# Designing a nanobody against a Spirochaetota glutaredoxin family protein

The target, a glutaredoxin family protein from a Spirochaetota bacterium: MIENITFTYRDGSHDAGNVTVYALSTCGHCKRALNFLDSNSVKYRFVYVDLLPSEEKNKLKDYLVQKSNMYVAFPFLVIDDNTFFTGFIEEEWRRMLKLEK

The starting nanobody (both chains are numbered sequentially): QVQLQESGGGLVQAGGSLRLSCAASGNIFRIYRMGWYRQAPGKEREFVAGIYFSGGTDYADSVKGRFTISRDNAKNTVYLQMNSLKPEDTAVYYCAVDAPTGDDIFDAEEYWGQGTQVTVSS

Backbone model:
């Protein structure tokens, strides 16, 4: 599946499960999303999918298209391989990550 | 390859309304996200509102309840309805879009307009 992808890991005191962010290195709102996680001390991992080797990129592309129901947008949030959310919408991320308002 | 044209800015009294438009044209395969940012003199550019192709929207806290973002996917156009305008909304408003340069969704670029001035007088 996607088990061979090298993620960057960010530690944090707020453990909301296995939090994964798929991002683009050229995307300003992806940076907004990562800064949001860091500011809320969320433990997570991420990868810049546009920087992956072609084989890994293609496998991940198929995965993201399936999970986003063909409407891929970045950043793409996955929690515990069972919660998926396209794009960064702060109120929705707070809800899914169980962060206080 | 991608051109953005903002329109709808201008001078308005506090409490008034403006509607900004941004049309994207050129070699656009698919737009993931469209949005608005603004920059007041001497300040950093800040996020205002964004809308994803799927319809999801996000707003900066300072504009929630007053501004509404919408889009027409067939025209690759995004709109920002700005109601109850305040002097602190005075800024140059920039349209931004994220779109792939070809068929590969992982090769998207962020494109920016030239900006439109919004001035809110008290």
């Amino acid at each position: 599946m996607i088990e061979n992808i090298t993620f960057t890991y960010r530690d944090g005191s707020h453990d909301a499960g296995n939090v994964t962010v798929y991002a683009l290195s050229t995307c300003g709102h992806c940076k907004r999303a990562l800064n949001f996680l860091d500011s809320n001390s969320v433990k997570y991992r991420f990868v810049y999918v546009d920087l992956l080797p072609s084989e890994e990129k293609n496998k991940l592309k198929d995965y993201l298209v399936q999970k986003s129901n063909m409407y891929v947008a970045f950043p793409f949030l996955v929690i515990d391989d069972n919660t998926f959310f396209t794009g960064f919408i702060e109120e929705e991320w707070r809800r899914m990550l169980k962060l206080e308002k | 390859q991608v051109q953005l044209q903002e329109s709808g800015g201008g001078l308005v009294q506090a409490g008034g309304s403006l509607r900004l438009s941004c049309a994207a044209s050129g070699n656009i395969f698919r737009i993931y996200r469209m949005g608005w940012y603004r920059q007041a003199p001497g300040k950093e550019r800040e996020f205002v509102a964004g809308i994803y192709f799927s319809g999801g929207t996000d707003y900066a806290d300072s504009v929630k309840g007053r501004f509404t973002i919408s889009r027409d996917n067939a025209k690759n156009t995004v709109y920002l309805q700005m109601n109850s305008l305040k002097p602190e909304d005075t800024a140059v408003y920039y349209c931004a879009v994220d779109a792939p340069t070809g068929d590969d969704i992982f090769d998207a670029e962020e494109y920016w307009g030239q900006g439109t001035q919004v001035t809110v007088s008290s």

All structures and outcomes here are computed by a structural model and have not been checked by experiment.

## Candidate 1: Y52T and F106I

In CDR2, the binder's Tyr52 lies against target Gly87, Phe88 and Ile89, hydrogen-bonding to the Phe88 backbone. In CDR3, Phe106 nestles among target Val49, Lys57, Leu60, Lys61, Leu64 and Phe74. Could Y52T with F106I cost the binder some grip?

Prediction: Yes, the grip loosens.

The model finds no reliable placement for this candidate. Losing two aromatic rings may remove too much packing, though either change could be responsible.

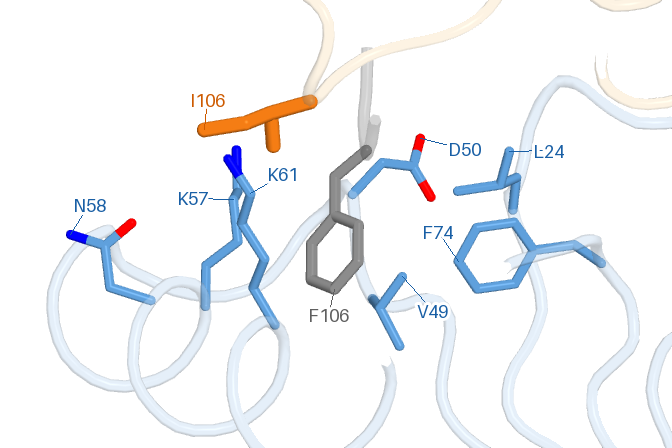
F106I overlaid on the earlier pose near target Val49, Lys57 and Phe74, with the old side chain gray, the new one orange and target residues blue. Here and below, any dashes link polar atoms that lie close in one sampled model; a bond that most other predictions lack is treated as absent in the text.

## Candidate 2: R33Y

The binder's Arg33, in CDR1, touches and hydrogen-bonds to target His29. Would you expect R33Y to help engagement?

Prediction: Yes, it should help.

Tyr33 keeps the contact without the hydrogen bond, and binder Tyr52 now touches and hydrogen-bonds to His29. A neutral ring probably suits this spot, near the target's positive Arg32, better than another positive charge. R33Y enters the working design.

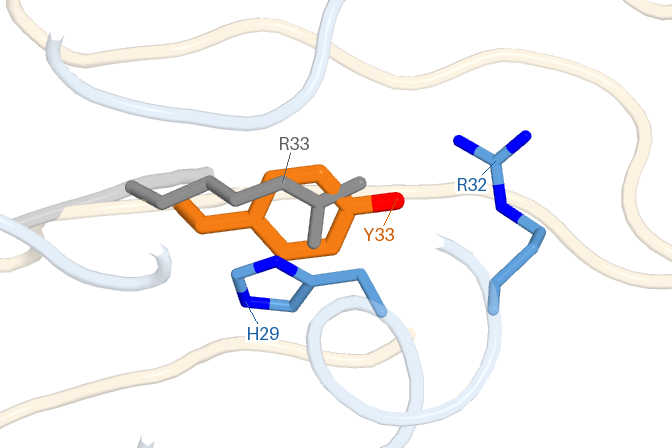
R33Y beside target His29 and Arg32.

## Candidate 3: Y33Q and F106W

Binder Tyr33 rests on target His29, while Phe106 occupies the pocket around target Val49 and Phe74. Do Y33Q and F106W improve binding?

Prediction: No, binding is far worse.

No dependable pose emerges. Tryptophan may crowd the pocket, or glutamine may cover His29 poorly.

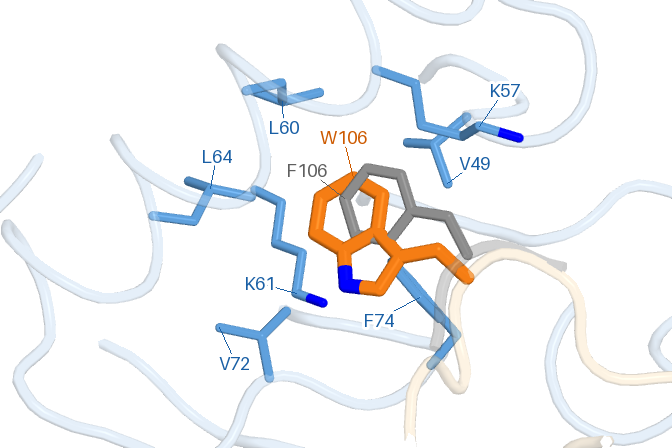
F106W among target Val49, Lys57, Lys61 and Phe74.

## Candidate 4: Y33F

Y33F removes the hydroxyl from the binder ring that meets target His29. Does this candidate bind more tightly than the working design?

Prediction: No, binding is essentially unchanged.

Phe33 still meets His29, and binder Tyr32 gains contact with target Phe74. The hydroxyl appears dispensable, but the working design keeps Tyr33.

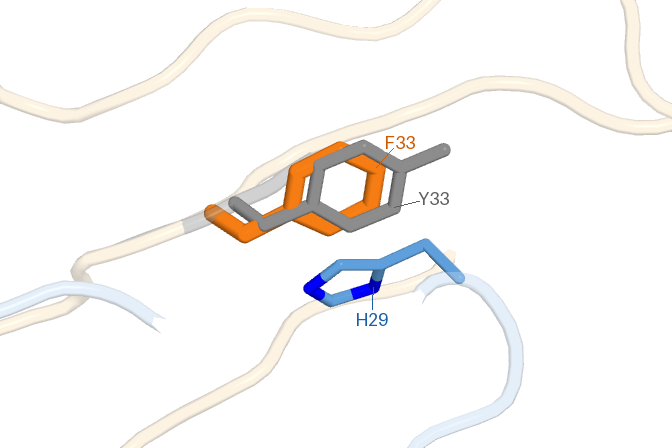
Y33F next to target His29.

## Candidate 5: D98V and D104S

In CDR3, binder Asp98 hydrogen-bonds to target His29, and Asp104 forms a salt bridge with target Lys61. How does the binder fare with D98V and D104S?

Prediction: It fares about equally.

Val98 leans on target Cys27 and His29, Ser104 makes no lasting contact, and binder Tyr52 loses its hydrogen bond to His29. New packing may offset the lost polar bonds. Neither change is kept.

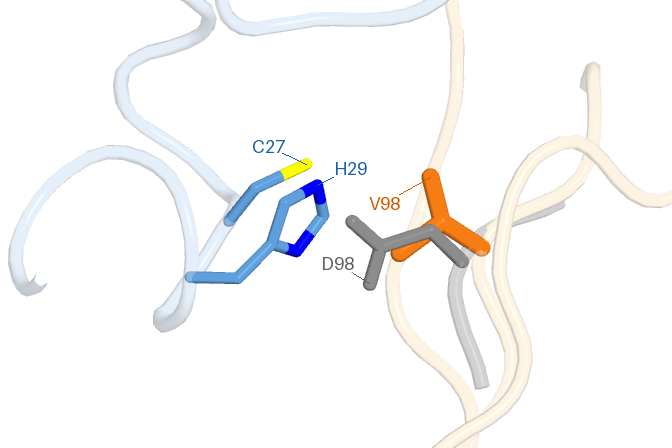
D98V beside target Cys27 and His29.

## Candidate 6: Y33L and I105G

Binder Tyr33 covers target His29, and Ile105, in CDR3, grazes target Leu24, Val72 and Phe74. Could Y33L with I105G weaken the hold?

Prediction: Yes, the hold weakens.

The model cannot place this candidate with confidence. Leucine may be a poor substitute for the ring, or glycine may leave the loop too flexible.

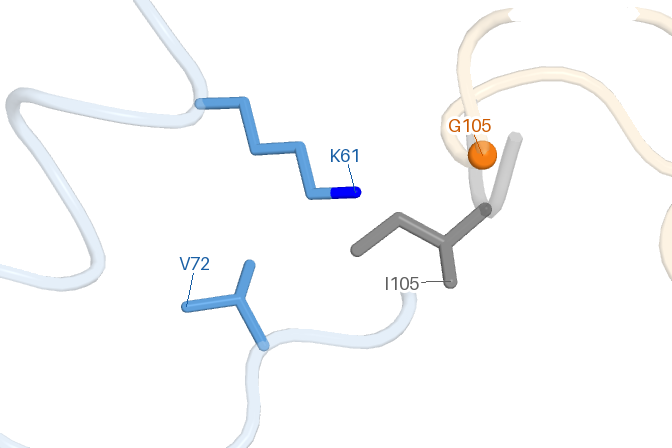
I105G near target Lys61 and Val72.

## Candidate 7: F106L

Binder Phe106 sits between the target's hydrophobic Val49, Leu60, Leu64 and Phe74 and its Lys57 and Lys61. Should F106L help the binder engage?

Prediction: Yes, engagement should improve.

Leu106 no longer reaches Leu60 or Leu64 but retains the other contacts, and binder Ile105 now meets Lys61. A smaller hydrophobic side chain may let the loop settle more comfortably. F106L is carried forward.

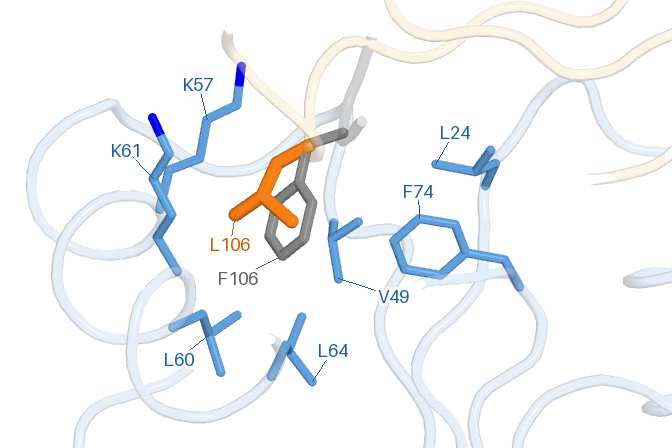
F106L among target Val49, Lys57, Leu60, Lys61, Leu64 and Phe74.

## Candidate 8: S54N

The binder's Ser54, in CDR2, only brushes target Tyr71. Does S54N raise binding?

Prediction: No, binding stays about the same.

Asn54 brushes target Thr86 instead, probably too lightly to matter. Ser54 stays.

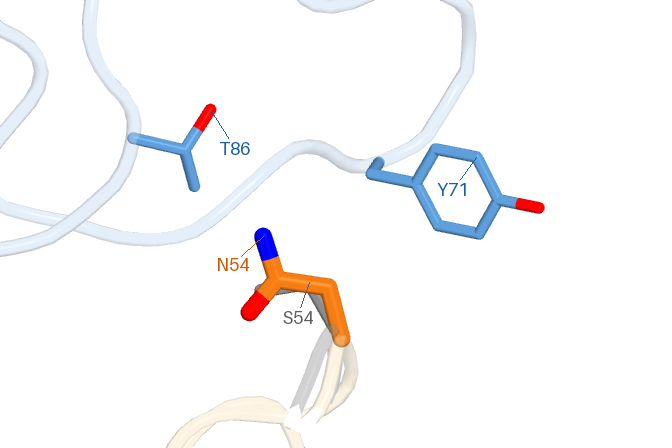
S54N near target Tyr71 and Thr86.

## Candidate 9: F53I and D98E

Binder Phe53, in CDR2, leans on target Tyr71, and Asp98 hydrogen-bonds to target His29. With F53I and D98E, is binding tighter than in the working design?

Prediction: Yes, it is tighter.

Ile53 maintains the Tyr71 contact. Glu98 preserves the hydrogen bond and also presses against target Leu24, Cys27 and His29. Its extra reach is a plausible explanation, though neither change is tested alone. Both are adopted.

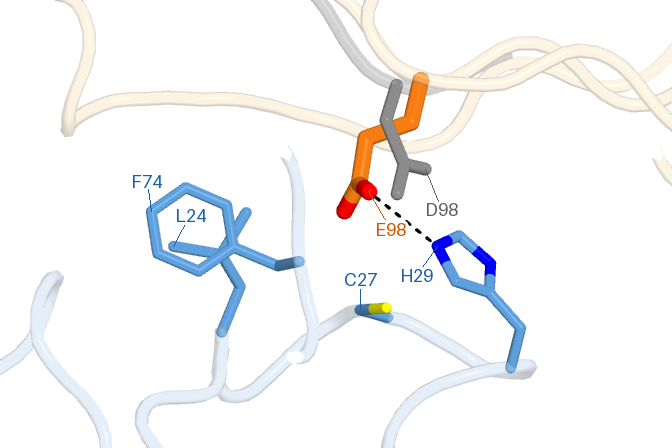
D98E with target Leu24, Cys27, His29 and Phe74.

## Candidate 10: T57A

Binder Thr57, in CDR2, makes glancing contact with target Ile89. How does T57A compare with the working design?

Prediction: It does about as well.

Ala57 touches Ile89 just as faintly, suggesting that this side chain contributes little. Thr57 remains.

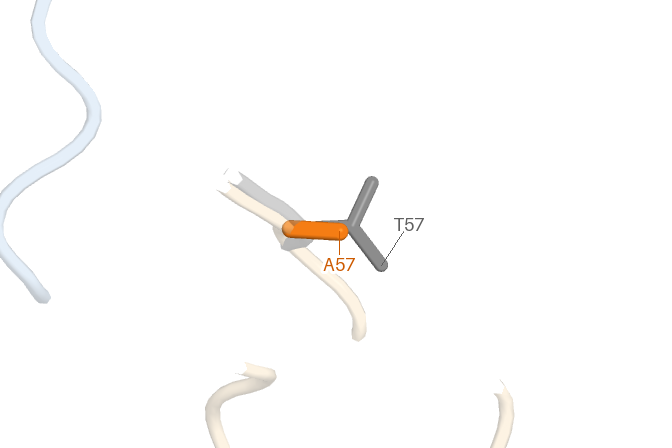
T57A, with no target residue close enough to be drawn.

## Candidate 11: E109I

In CDR3, binder Glu109 skims target Thr26. Could E109I loosen the grip?

Prediction: No, the grip stays about as before.

Ile109 also skims Thr26, so this edge position seems to tolerate either a charged or a hydrophobic residue. The change is not kept.

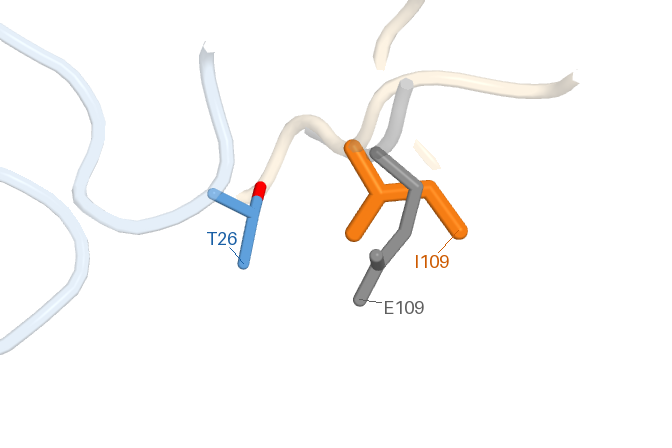
E109I near target Thr26.

## Candidate 12: D58F and E110L

Binder Asp58, in CDR2, forms a salt bridge with target Arg32 and touches Ile89. Glu110, in CDR3, hydrogen-bonds to the backbone of target Gly28. Would you expect D58F and E110L to aid engagement?

Prediction: No, they should hinder it severely.

The pose becomes uncertain. Neither hydrophobic replacement can make those polar bonds, a likely cause, although the two losses cannot be separated.

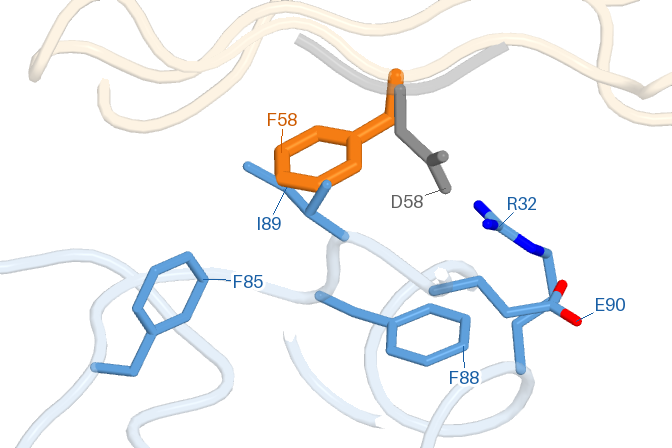
D58F overlaid on the earlier pose near target Arg32, Ile89 and Glu90.

## Candidate 13: L106Y

Binder Leu106 fits against target Val49, Lys57, Lys61 and Phe74. Does L106Y make for better binding?

Prediction: No, binding drops sharply.

Tyr106 touches the same residues, but other contacts suffer. Binder Tyr32 leaves target Val72 and Phe74, binder Glu98 leaves target Cys27, and binder Asp58 comes near the like-charged target Glu90. The bulky, polar-tipped ring may shift the whole binder, consistent with leucine also outperforming phenylalanine.

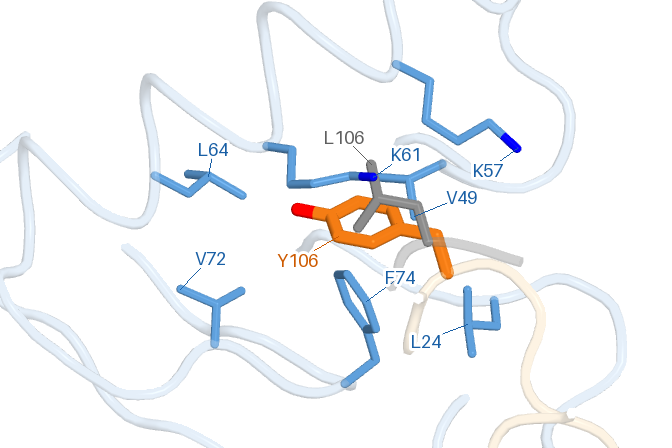
L106Y among target Val49, Lys57, Lys61 and Phe74.

## Candidate 14: Y52N

Binder Tyr52 spans target His29, Gly87, Phe88 and Ile89, with a hydrogen bond to the Phe88 backbone. Does Y52N bind more tightly than the working design?

Prediction: No, binding is much weaker.

Asn52 hydrogen-bonds to the target's Thr86 backbone but keeps only Ile89 of the old partners. Binder Tyr32 loses target Phe74, and binder Asp58 again approaches target Glu90. A substitute hydrogen bond apparently cannot replace the ring's broad coverage.

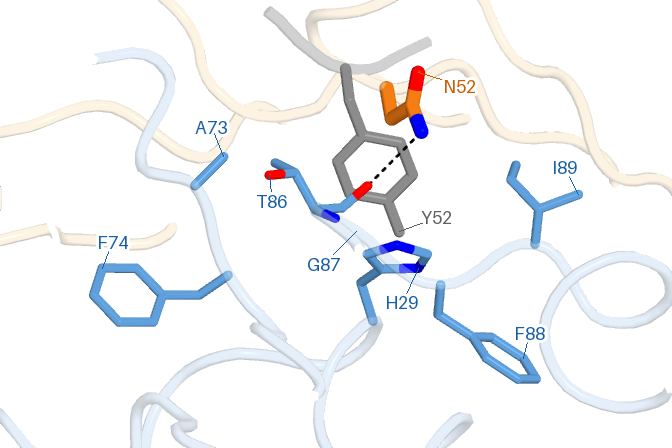
Y52N near target His29, Thr86, Gly87, Phe88 and Ile89.

## Candidate 15: Y32Q

In CDR1, binder Tyr32 lies along target Val72, Ala73 and Phe74. How does Y32Q fare against the working design?

Prediction: It fares better.

Gln32 touches only Ala73, so the contacts do not explain the gain. Y32Q joins the working design.

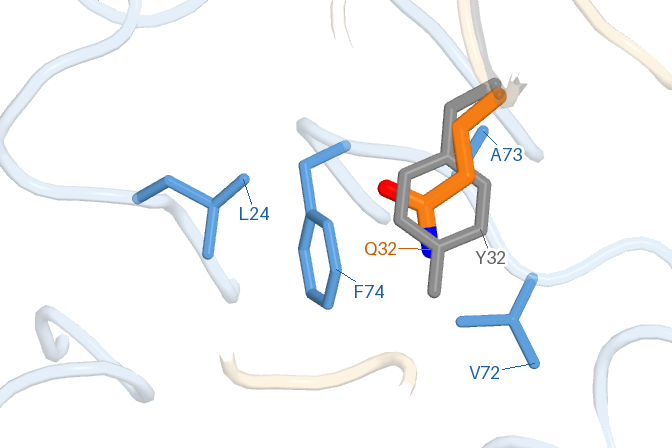
Y32Q near target Leu24, Val72, Ala73 and Phe74.

## Candidate 16: G102T and I105F

In CDR3, binder Gly102 has no lasting target contact, while Ile105 rests against target Lys61 and Val72. Could G102T and I105F cost some grip?

Prediction: No, the grip tightens.

Thr102 still has no consistent partner, but Phe105 adds target Val65 and Phe74 to the old contacts. Binder Glu98 loses target Leu24, and binder Asp107 loses its salt bridge to target Lys57. Better hydrophobic coverage may outweigh those losses, though threonine could also help by stiffening the loop. Both changes are kept.

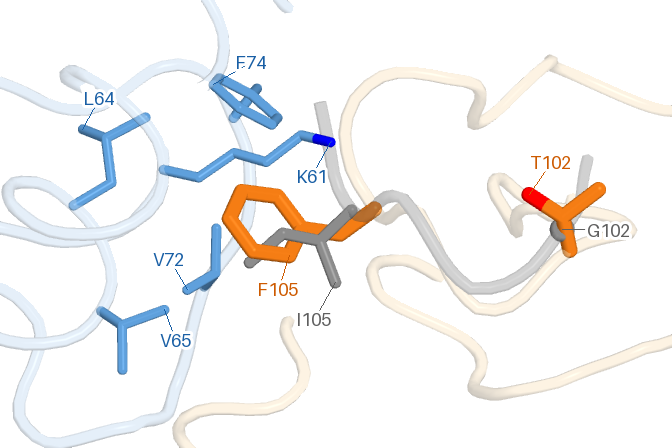
I105F and G102T, with target Lys61, Val65, Val72 and Phe74.

## Candidate 17: S54L

Binder Ser54 now sits against target Thr86. Should S54L help engagement?

Prediction: No, it should hinder it.

Leu54 contacts target Tyr71 instead. Since asparagine was tolerated earlier, this spot may prefer a polar side chain. Ser54 stays.

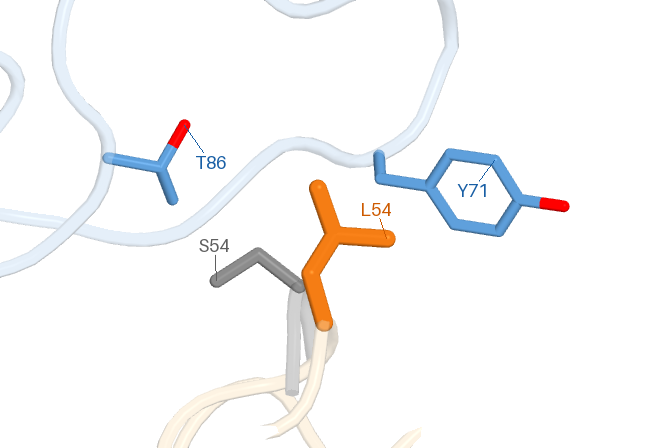
S54L near target Tyr71 and Thr86.

## The final design

Candidate 16 is the best overall, with a confidently modelled interface and far better predicted binding than the start. It carries Y32Q, R33Y, F53I, D98E, G102T, I105F and F106L.

Its sequence: QVQLQESGGGLVQAGGSLRLSCAASGNIFRIQYMGWYRQAPGKEREFVAGIYISGGTDYADSVKGRFTISRDNAKNTVYLQMNSLKPEDTAVYYCAVEAPTTDDFLDAEEYWGQGTQVTVSS

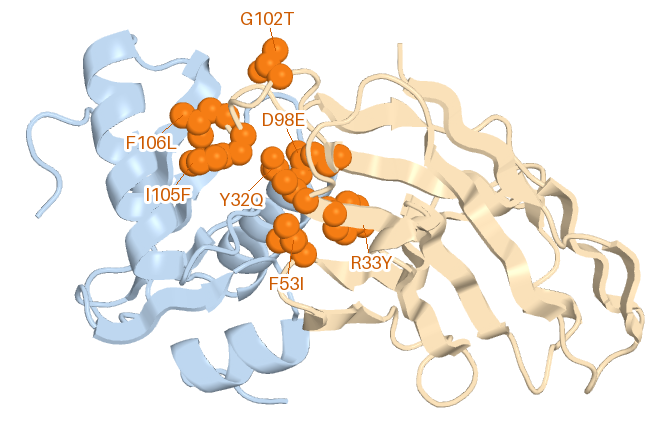
The final complex, with the target pale blue, the binder pale orange and side chains that differ from the start as orange spheres.

## What this target wants

The predictions favor a broad ring at binder position 52, where tyrosine covers target His29 and Gly87 through Ile89 and bonds to the backbone. They also favor a neutral aromatic at binder 33 against His29, and leucine at binder 106 in the pocket around target Val49 and Phe74. Glutamine beats tyrosine at binder 32, for unclear reasons.

Binder Phe105 on the target's Val65, Val72 and Phe74 patch, Glu98 at target His29 and Ile53 on target Tyr71 all belong to favored pairs of changes, so their individual value is less certain.

The final model also holds salt bridges from binder Asp58, Lys64 and Asp104 to target Arg32, Glu91 and Lys61, respectively, and framework Phe47 touches target Arg32. Binder positions 57 and 109 look tolerant.

The predictions argue against shrinking binder Tyr52, placing large rings at 106, putting leucine at 54, or making Asp58 and Glu110 hydrophobic together.